Mutating a nanobody against an Acinetobacter DUF596 protein

The starting design was a nanobody (VHH) of 113 residues, modelled against a DUF596 domain-containing protein from Acinetobacter. All structures and binding effects here were inferred by computation, and none was observed experimentally.

Target sequence, possibly a single domain: MEIKQLTPAEITRNDYGFWTHPVLDEYLNQVLGDREFMTNSEHLHMMNYFNINLRQTQMEWDCSEELSDKYWGDGDIDAVAEWQPTQPQGDGWFLVSINDTDDGPIAWWAKEKVA

Starting nanobody: DVQLVESGGGLVQPGGSLRLSCAASESIFGRGIMAWYRQGPGEQRELVAVITYPGGTKYADSVKGRFTISRDNAKNMVYLLMSNLRPEDTAVYYCNRLLRRPWGQGTQVTVSS

Predicted complex (target, then binder):
Amino acid sequence: MEIKQLTPAEITRNDYGFWTHPVLDEYLNQVLGDREFMTNSEHLHMMNYFNINLRQTQMEWDCSEELSDKYWGDGDIDAVAEWQPTQPQGDGWFLVSINDTDDGPIAWWAKEKVA
Amino acid sequence: DVQLVESGGGLVQPGGSLRLSCAASESIFGRGIMAWYRQGPGEQRELVAVITYPGGTKYADSVKGRFTISRDNAKNMVYLLMSNLRPEDTAVYYCNRLLRRPWGQGTQVTVSS
């Protein structure tokens, strides 16, 4: 049986600057179906399934003052595409999504757990 | 999950206008990017317009200059003003947060000569 691995992939942000890793997107479609949010238990299950740690970067607290003014001040959605999320400290972090939320755009980073 | 209710659709002659409304419950209240989508008969759902929380807008080329998206953040409302409607605008129109999975029932817009 083939088990899909969550590994670094080409980042292909859409016209709005958003992206979801294709392996992650397939997993989420199967787990969530029509639901919007994972439960805490489902989130932990996903981390164990892919054998990863997750960290997030929030655009509001991460981006430059100029980019913040462009998005939060002027409302210009192009600011999201210009945002380069800061990678978490440490080696091995790779991007798995850039998506919008109630708190603005966020980036998710994954790191394979060491055996 | 998402509780967005679309309304304001109907039958209209070509060249006419309609104003669609999208009401969000307080449980969905947030600073998210909101969007209108549409799905015509036998077609894929397509993005029509987006509006950011501060009010910036972006439109699909097919509706630029004819459609206007707006939002009232205090009332958790999003609107789509459609002008100079054409038969090809016939579709079920959906309101959603940008790139969110759950969809509401939508509101039917039919443009018929």

Numbering is sequential along each chain and follows no antibody scheme. The nanobody's Ile33, Leu47, Val50, Lys58, Leu98 and Leu99 covered a hydrophobic patch formed by the target's Tyr16, Phe18 and Ile77. Thr52 and Pro54 in CDR2 lay against the target's stretch from Tyr71 to Ile77, while arginines in CDR1 and CDR3 paired with acidic target residues. Each mutant was compared with the reference, meaning the best design so far.

The G56P/P102R mutant's affinity was estimated to be far below that of the starting design. In the nanobody, Gly56 had grazed the target's Asp74 and Gly75, and Pro102 had rested on its Asp34. The mutant could not be placed reliably, and neither mutation could be singled out.

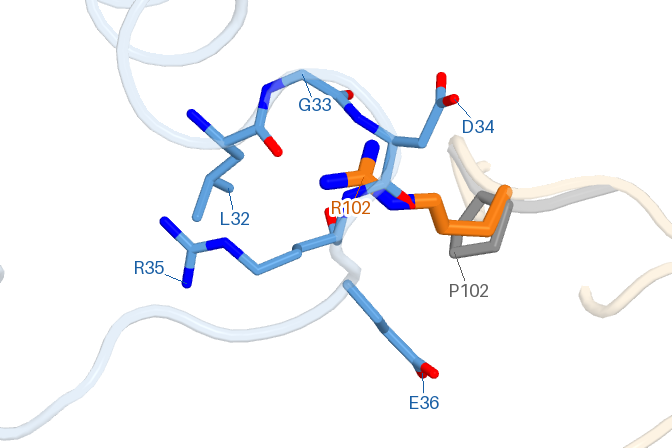
P102R laid onto the earlier pose near the target's Asp34, with the old side chain gray, the new one orange and target residues blue. Throughout, dashed lines are the polar contacts of just the one model drawn; the text goes by what most predictions agree on, which may be fewer bonds.

Engineered into the reference, K58P and L99I greatly loosened predicted binding. Lys58 had leaned on the target's Tyr16, and Leu99 on its Phe18. Proline restricts the backbone and isoleucine branches close to it, so either might have disturbed that packing, but no dependable pose emerged.

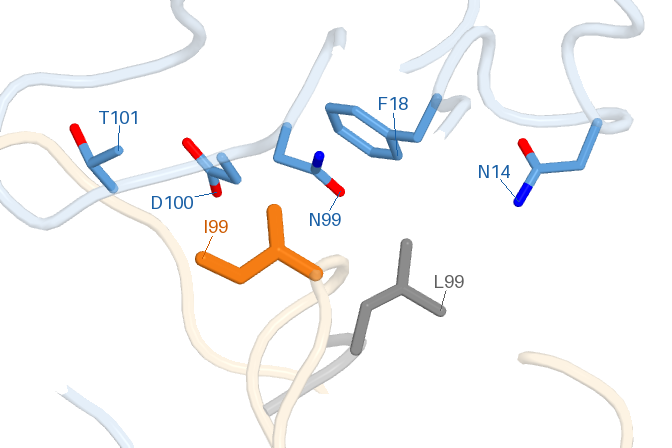
L99I with the target's Asn14, Phe18 and Asp100.

With I33L and T52V in place, computed binding fell and the pose became uncertain. Ile33 had packed against the target's Phe18, Ile77 and Asp100, while Thr52 hydrogen-bonded to the backbone of its Gly75. Valine has threonine's shape without the hydroxyl, a possible cost, though the pair could not establish that.

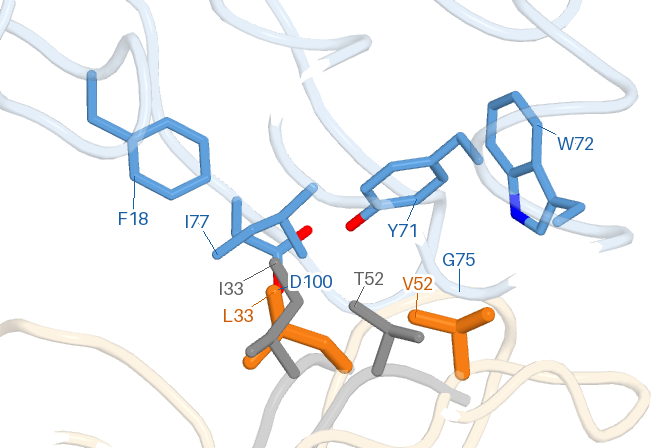
I33L and T52V with the target's Phe18, Tyr71, Gly75 and Ile77.

In the model, I33F with T52P seemed to hurt binding badly. This put a bulky ring beside the target's Phe18 and again removed the hydroxyl near its Gly75. Without a trustworthy pose, crowding and lost hydrogen bonding both remained guesses.

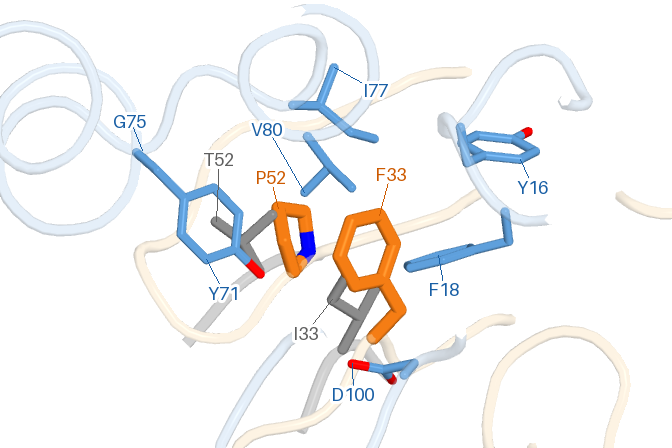
I33F and T52P with the target's Phe18, Tyr71, Gly75 and Ile77.

The G56S mutant's estimated affinity was much lower than the reference's, with no settled pose. Gly56 had hardly touched the target, so lost contacts explained little. Perhaps this CDR2 position needed a backbone shape that only glycine adopts easily, or had no room for a side chain.

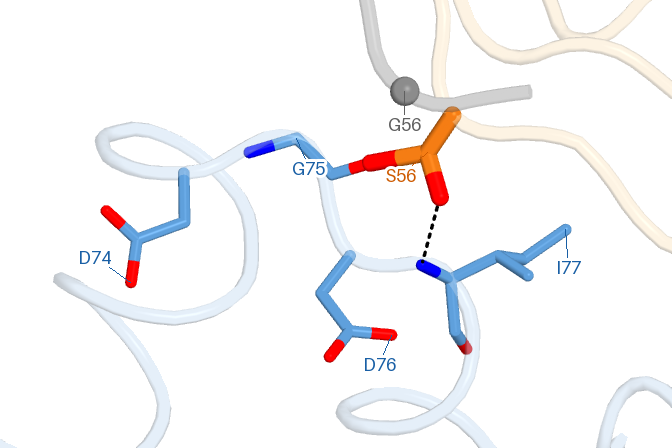
G56S with the target's Asp74, Gly75, Asp76 and Ile77.

P54I preserved predicted binding, and the reference stayed. Like the proline, isoleucine packed on the target's Trp72 and Gly75. The nanobody's Arg31 and Lys58 gained hydrogen bonds involving the target's Asp102 and Asp15, but Arg31 lost its salt bridge to Glu60 and Thr52 its hold on Gly75. The changes may have cancelled out.

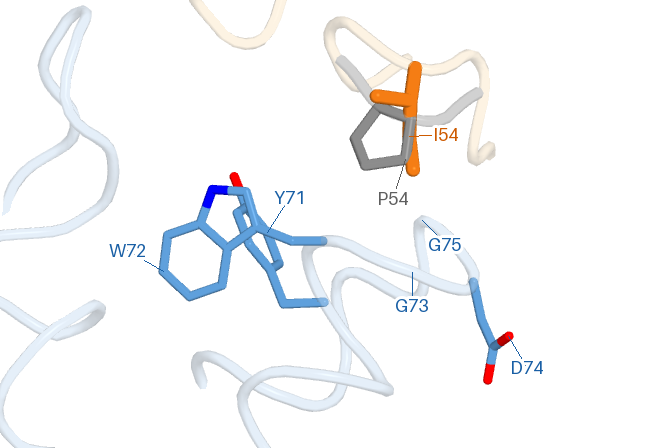
P54I with the target's Trp72, Gly73 and Gly75.

With G56T, computed binding dropped sharply and the complex was again poorly defined. Threonine fared like serine beside the target's Asp74 and Gly75, strengthening the inference that even a small side chain was unwelcome.

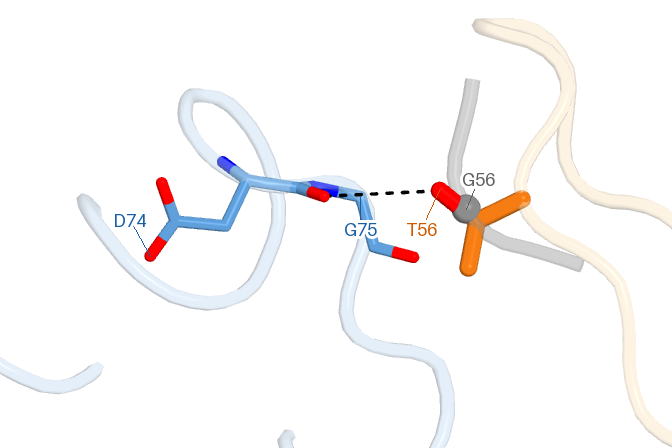
G56T with the target's Asp74 and Gly75.

G56L with R101K looked very damaging to predicted binding, and gave no reliable pose. Arg101 had formed a salt bridge with the target's Asp25, hydrogen-bonded to Asn29 and packed on Leu28 and Leu32. Since replacing Gly56 alone had been so costly, this said little about the lysine.

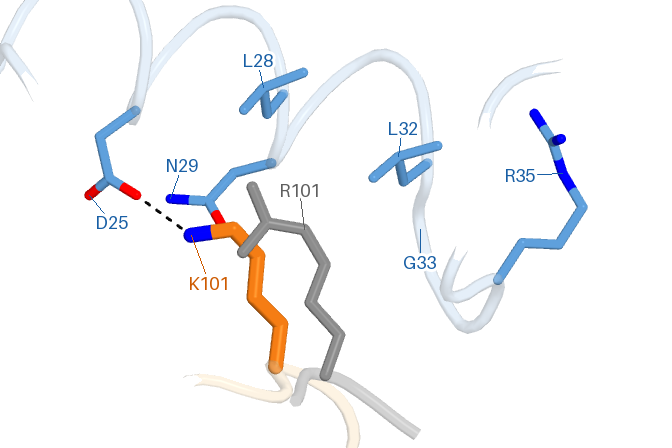
R101K with the target's Asp25, Leu28, Asn29 and Leu32.

The G30D mutant's affinity was estimated to be close to the reference's, and it was not kept. Where glycine had brushed the target's Asp102, aspartate packed against it, bringing like charges together. The salt bridge to Asp102 passed from the nanobody's Arg97 to Arg100, which also reached the target's Thr101. Added contact may have offset the repulsion.

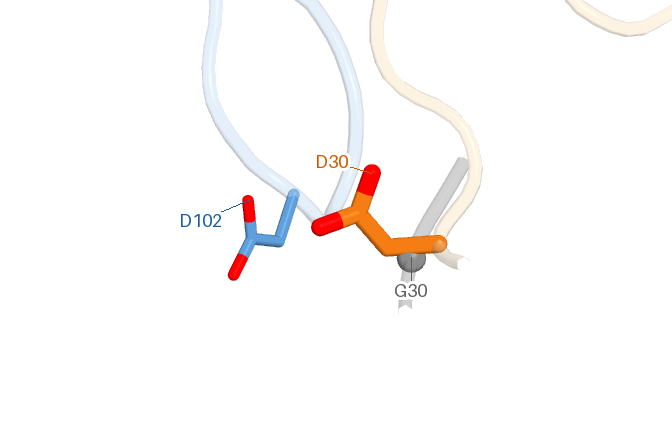
G30D with the target's Asp102.

R100G and R101T together loosened modelled binding and left the pose in doubt. They removed the arginines that had paired with the target's Glu36 and Asp25. Losing positive charge against an acidic surface was a plausible cause, though the blame could not be divided.

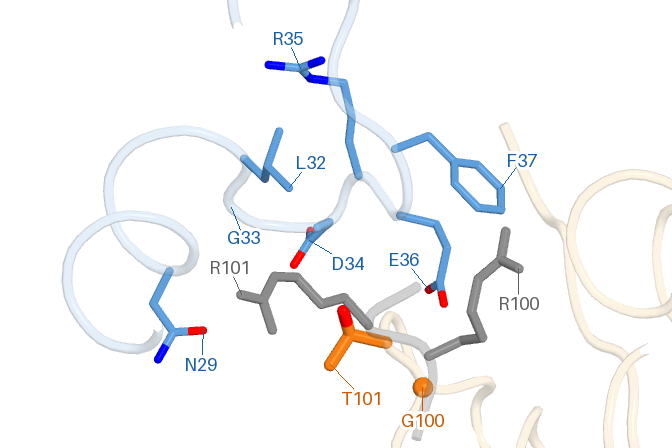
R100G and R101T with the target's Asn29, Leu32, Asp34 and Glu36.

With S27N and I33L in place, predicted binding rose, and this mutant became the reference. Position 27 made no steady contact before or after. Leu33 kept the isoleucine's packing and its backbone hydrogen bond to the target's Asp100, and added Tyr71. The nanobody's Val50 now reached Ile77, and Arg100 touched Thr101 and took over the Asp102 salt bridge from Arg97. Leucine was the likelier contributor, although it was never tested alone. That also cast suspicion on T52V in the earlier I33L/T52V pair.

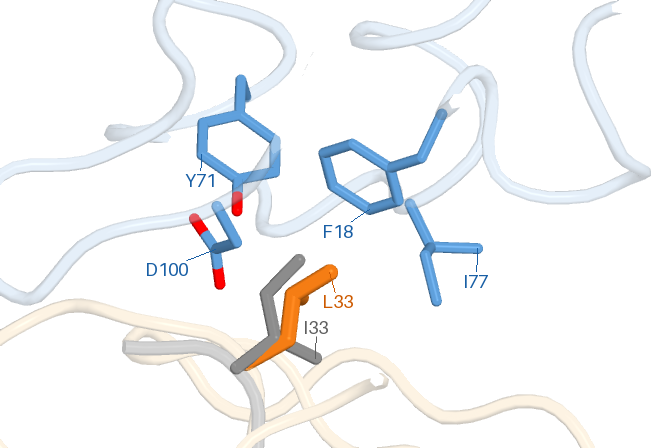
I33L with the target's Phe18, Tyr71, Ile77 and Asp100.

V50G with R101F seemed to hurt computed binding severely, leaving no credible pose. In the new reference, Val50 packed on the target's Tyr16 and Ile77, while Arg101 hydrogen-bonded to Asn29 and the Gly33 backbone and lay along Leu32 and Asp34 to Glu36. Glycine could not supply that packing, nor phenylalanine those side-chain hydrogen bonds, so either might have been responsible.

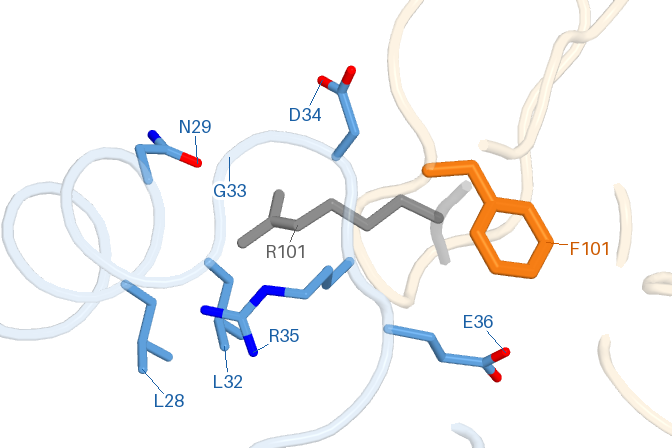
R101F with the target's Asn29, Leu32, Gly33 and Asp34.

The G32I/R101K mutant's estimated affinity was far below the reference's. Ile32 pressed on the target's Thr101 and Asp102, which glycine had only skimmed. Lys101 kept the hydrogen bonds but packed only on Asp34. The nanobody also lost Arg31's backbone bond to Asp102, Leu33's contact with Tyr71 and Val50's with Ile77. Isoleucine may have pushed CDR1 out of place, though lysine's reduced coverage could also have mattered.

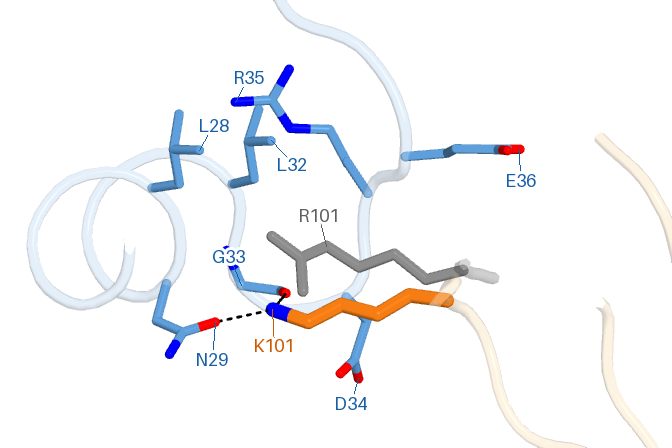
R101K with the target's Asn29, Gly33, Asp34 and Glu36.

G32S left predicted binding about the same and was not carried forward. Serine, like glycine, only skimmed the target's Asp100 to Asp102, and Leu33 lost contact with Tyr71. A small side chain apparently fitted without adding anything.

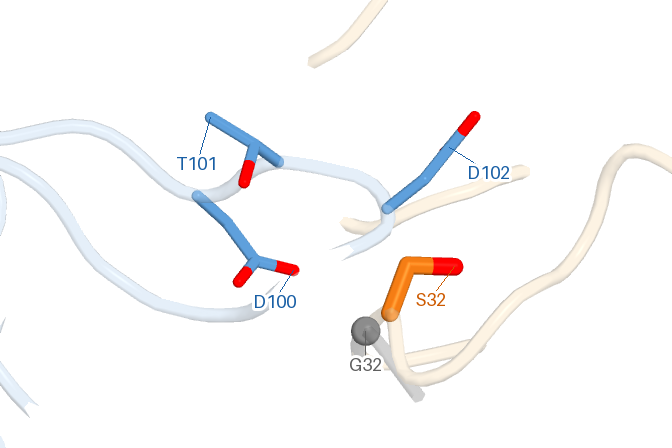
G32S with the target's Asp100, Thr101 and Asp102.

With K58N and L98F, modelled binding fell steeply. Asn58 traded packing on the target's Ile77 for a hydrogen bond to the Gly75 backbone, while Phe98 kept Tyr16 and Phe18 and added Ile77. However, Leu33 came off Phe18, Val50 came off Tyr16, and Thr52 moved its hydrogen bond from Gly75 to Trp72. The new contacts seemed to have come at the expense of better ones.

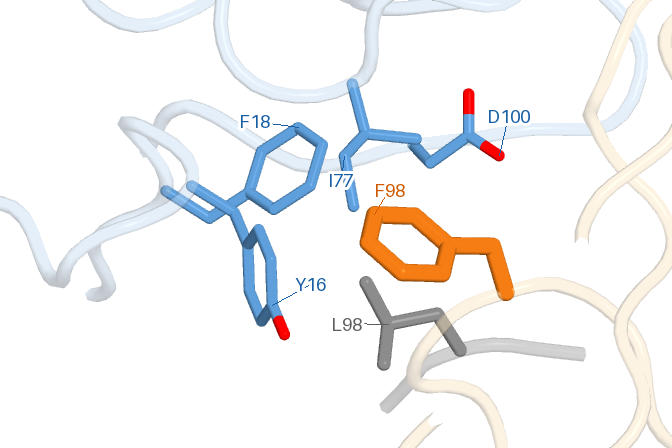
L98F with the target's Tyr16, Phe18, Ile77 and Asp100.

P54G appeared to hurt binding in the prediction. Proline had rested on the target's Trp72, Gly73 and Gly75, whereas glycine made no steady contact. Leu33, Thr52 and Leu98 also lost packing on the target. Since isoleucine had been tolerated earlier, nonpolar bulk probably mattered more here than proline's rigidity.

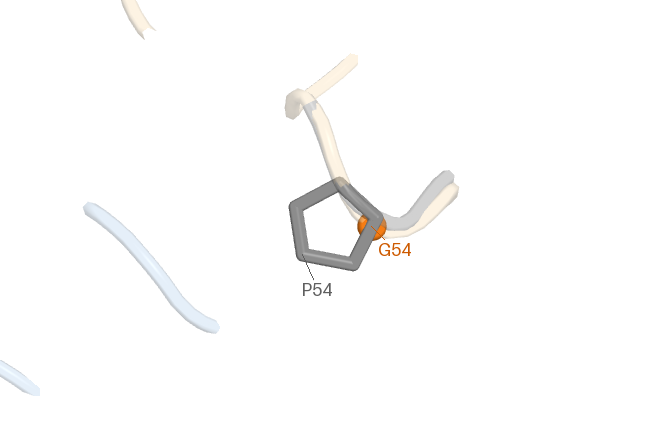
P54G with the old binder laid onto the new pose, and no target residue close enough to draw.

The R31G/R97E mutant's affinity was estimated to be much lower than the reference's, and its pose was unreliable. Arg31 had formed a salt bridge with the target's Glu60 and packed on Trp72, while Arg97 paired with Glu36. Removing one charge and reversing the other probably suited this acidic surface poorly.

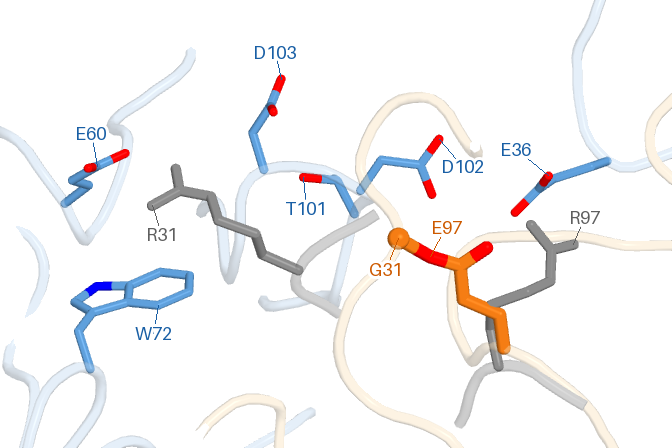
R31G and R97E laid onto the earlier pose, with the target's Glu36, Glu60, Trp72 and Asp102.

Engineered into the reference, L99F tightened predicted binding and was kept. Leucine had touched only the target's Phe18, but phenylalanine packed on Tyr16 as well, while neighbouring Leu98 let go of Phe18. As the sole mutation it earned the credit, probably because its ring covered the aromatic pair better.

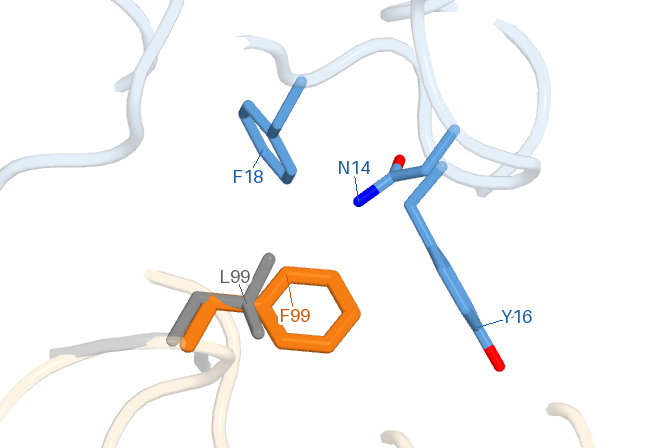
L99F with the target's Asn14, Tyr16 and Phe18.

The best design overall carried S27N, I33L and L99F. It was predicted to bind far better than the start, with a confidently modelled interface.

Final nanobody: DVQLVESGGGLVQPGGSLRLSCAASENIFGRGLMAWYRQGPGEQRELVAVITYPGGTKYADSVKGRFTISRDNAKNMVYLLMSNLRPEDTAVYYCNRLFRRPWGQGTQVTVSS

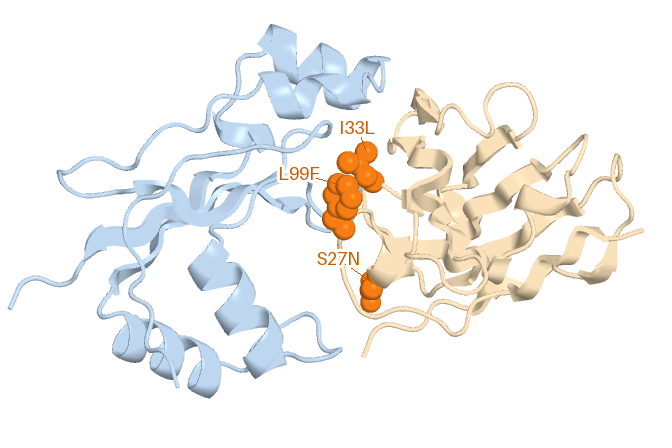
The final complex, with the target pale blue, the nanobody pale orange and the changed side chains as orange spheres.

For this target, the predictions favored close hydrophobic coverage of Tyr16, Phe18 and Ile77, supplied by the nanobody's Leu33, Leu47, Val50, Leu98, the chain of Lys58 and an aromatic ring at 99. In CDR2 they favored glycine at 56, a nonpolar side chain at 54 against the target's Trp72 and, less certainly, threonine at 52 for its hydrogen bond to Gly75. Arginines at 31, 97 and 100 suited the target's Glu60, Glu36 and Asp102, with Arg101 lying along Asn29 and the loop from Gly33 to Glu36.

The clearest things to avoid were a side chain at nanobody position 56 and the loss of one at 54. Bulk at 32 or 98, new prolines and the removal of interface arginines also looked unfavorable, but that evidence came only from paired mutations.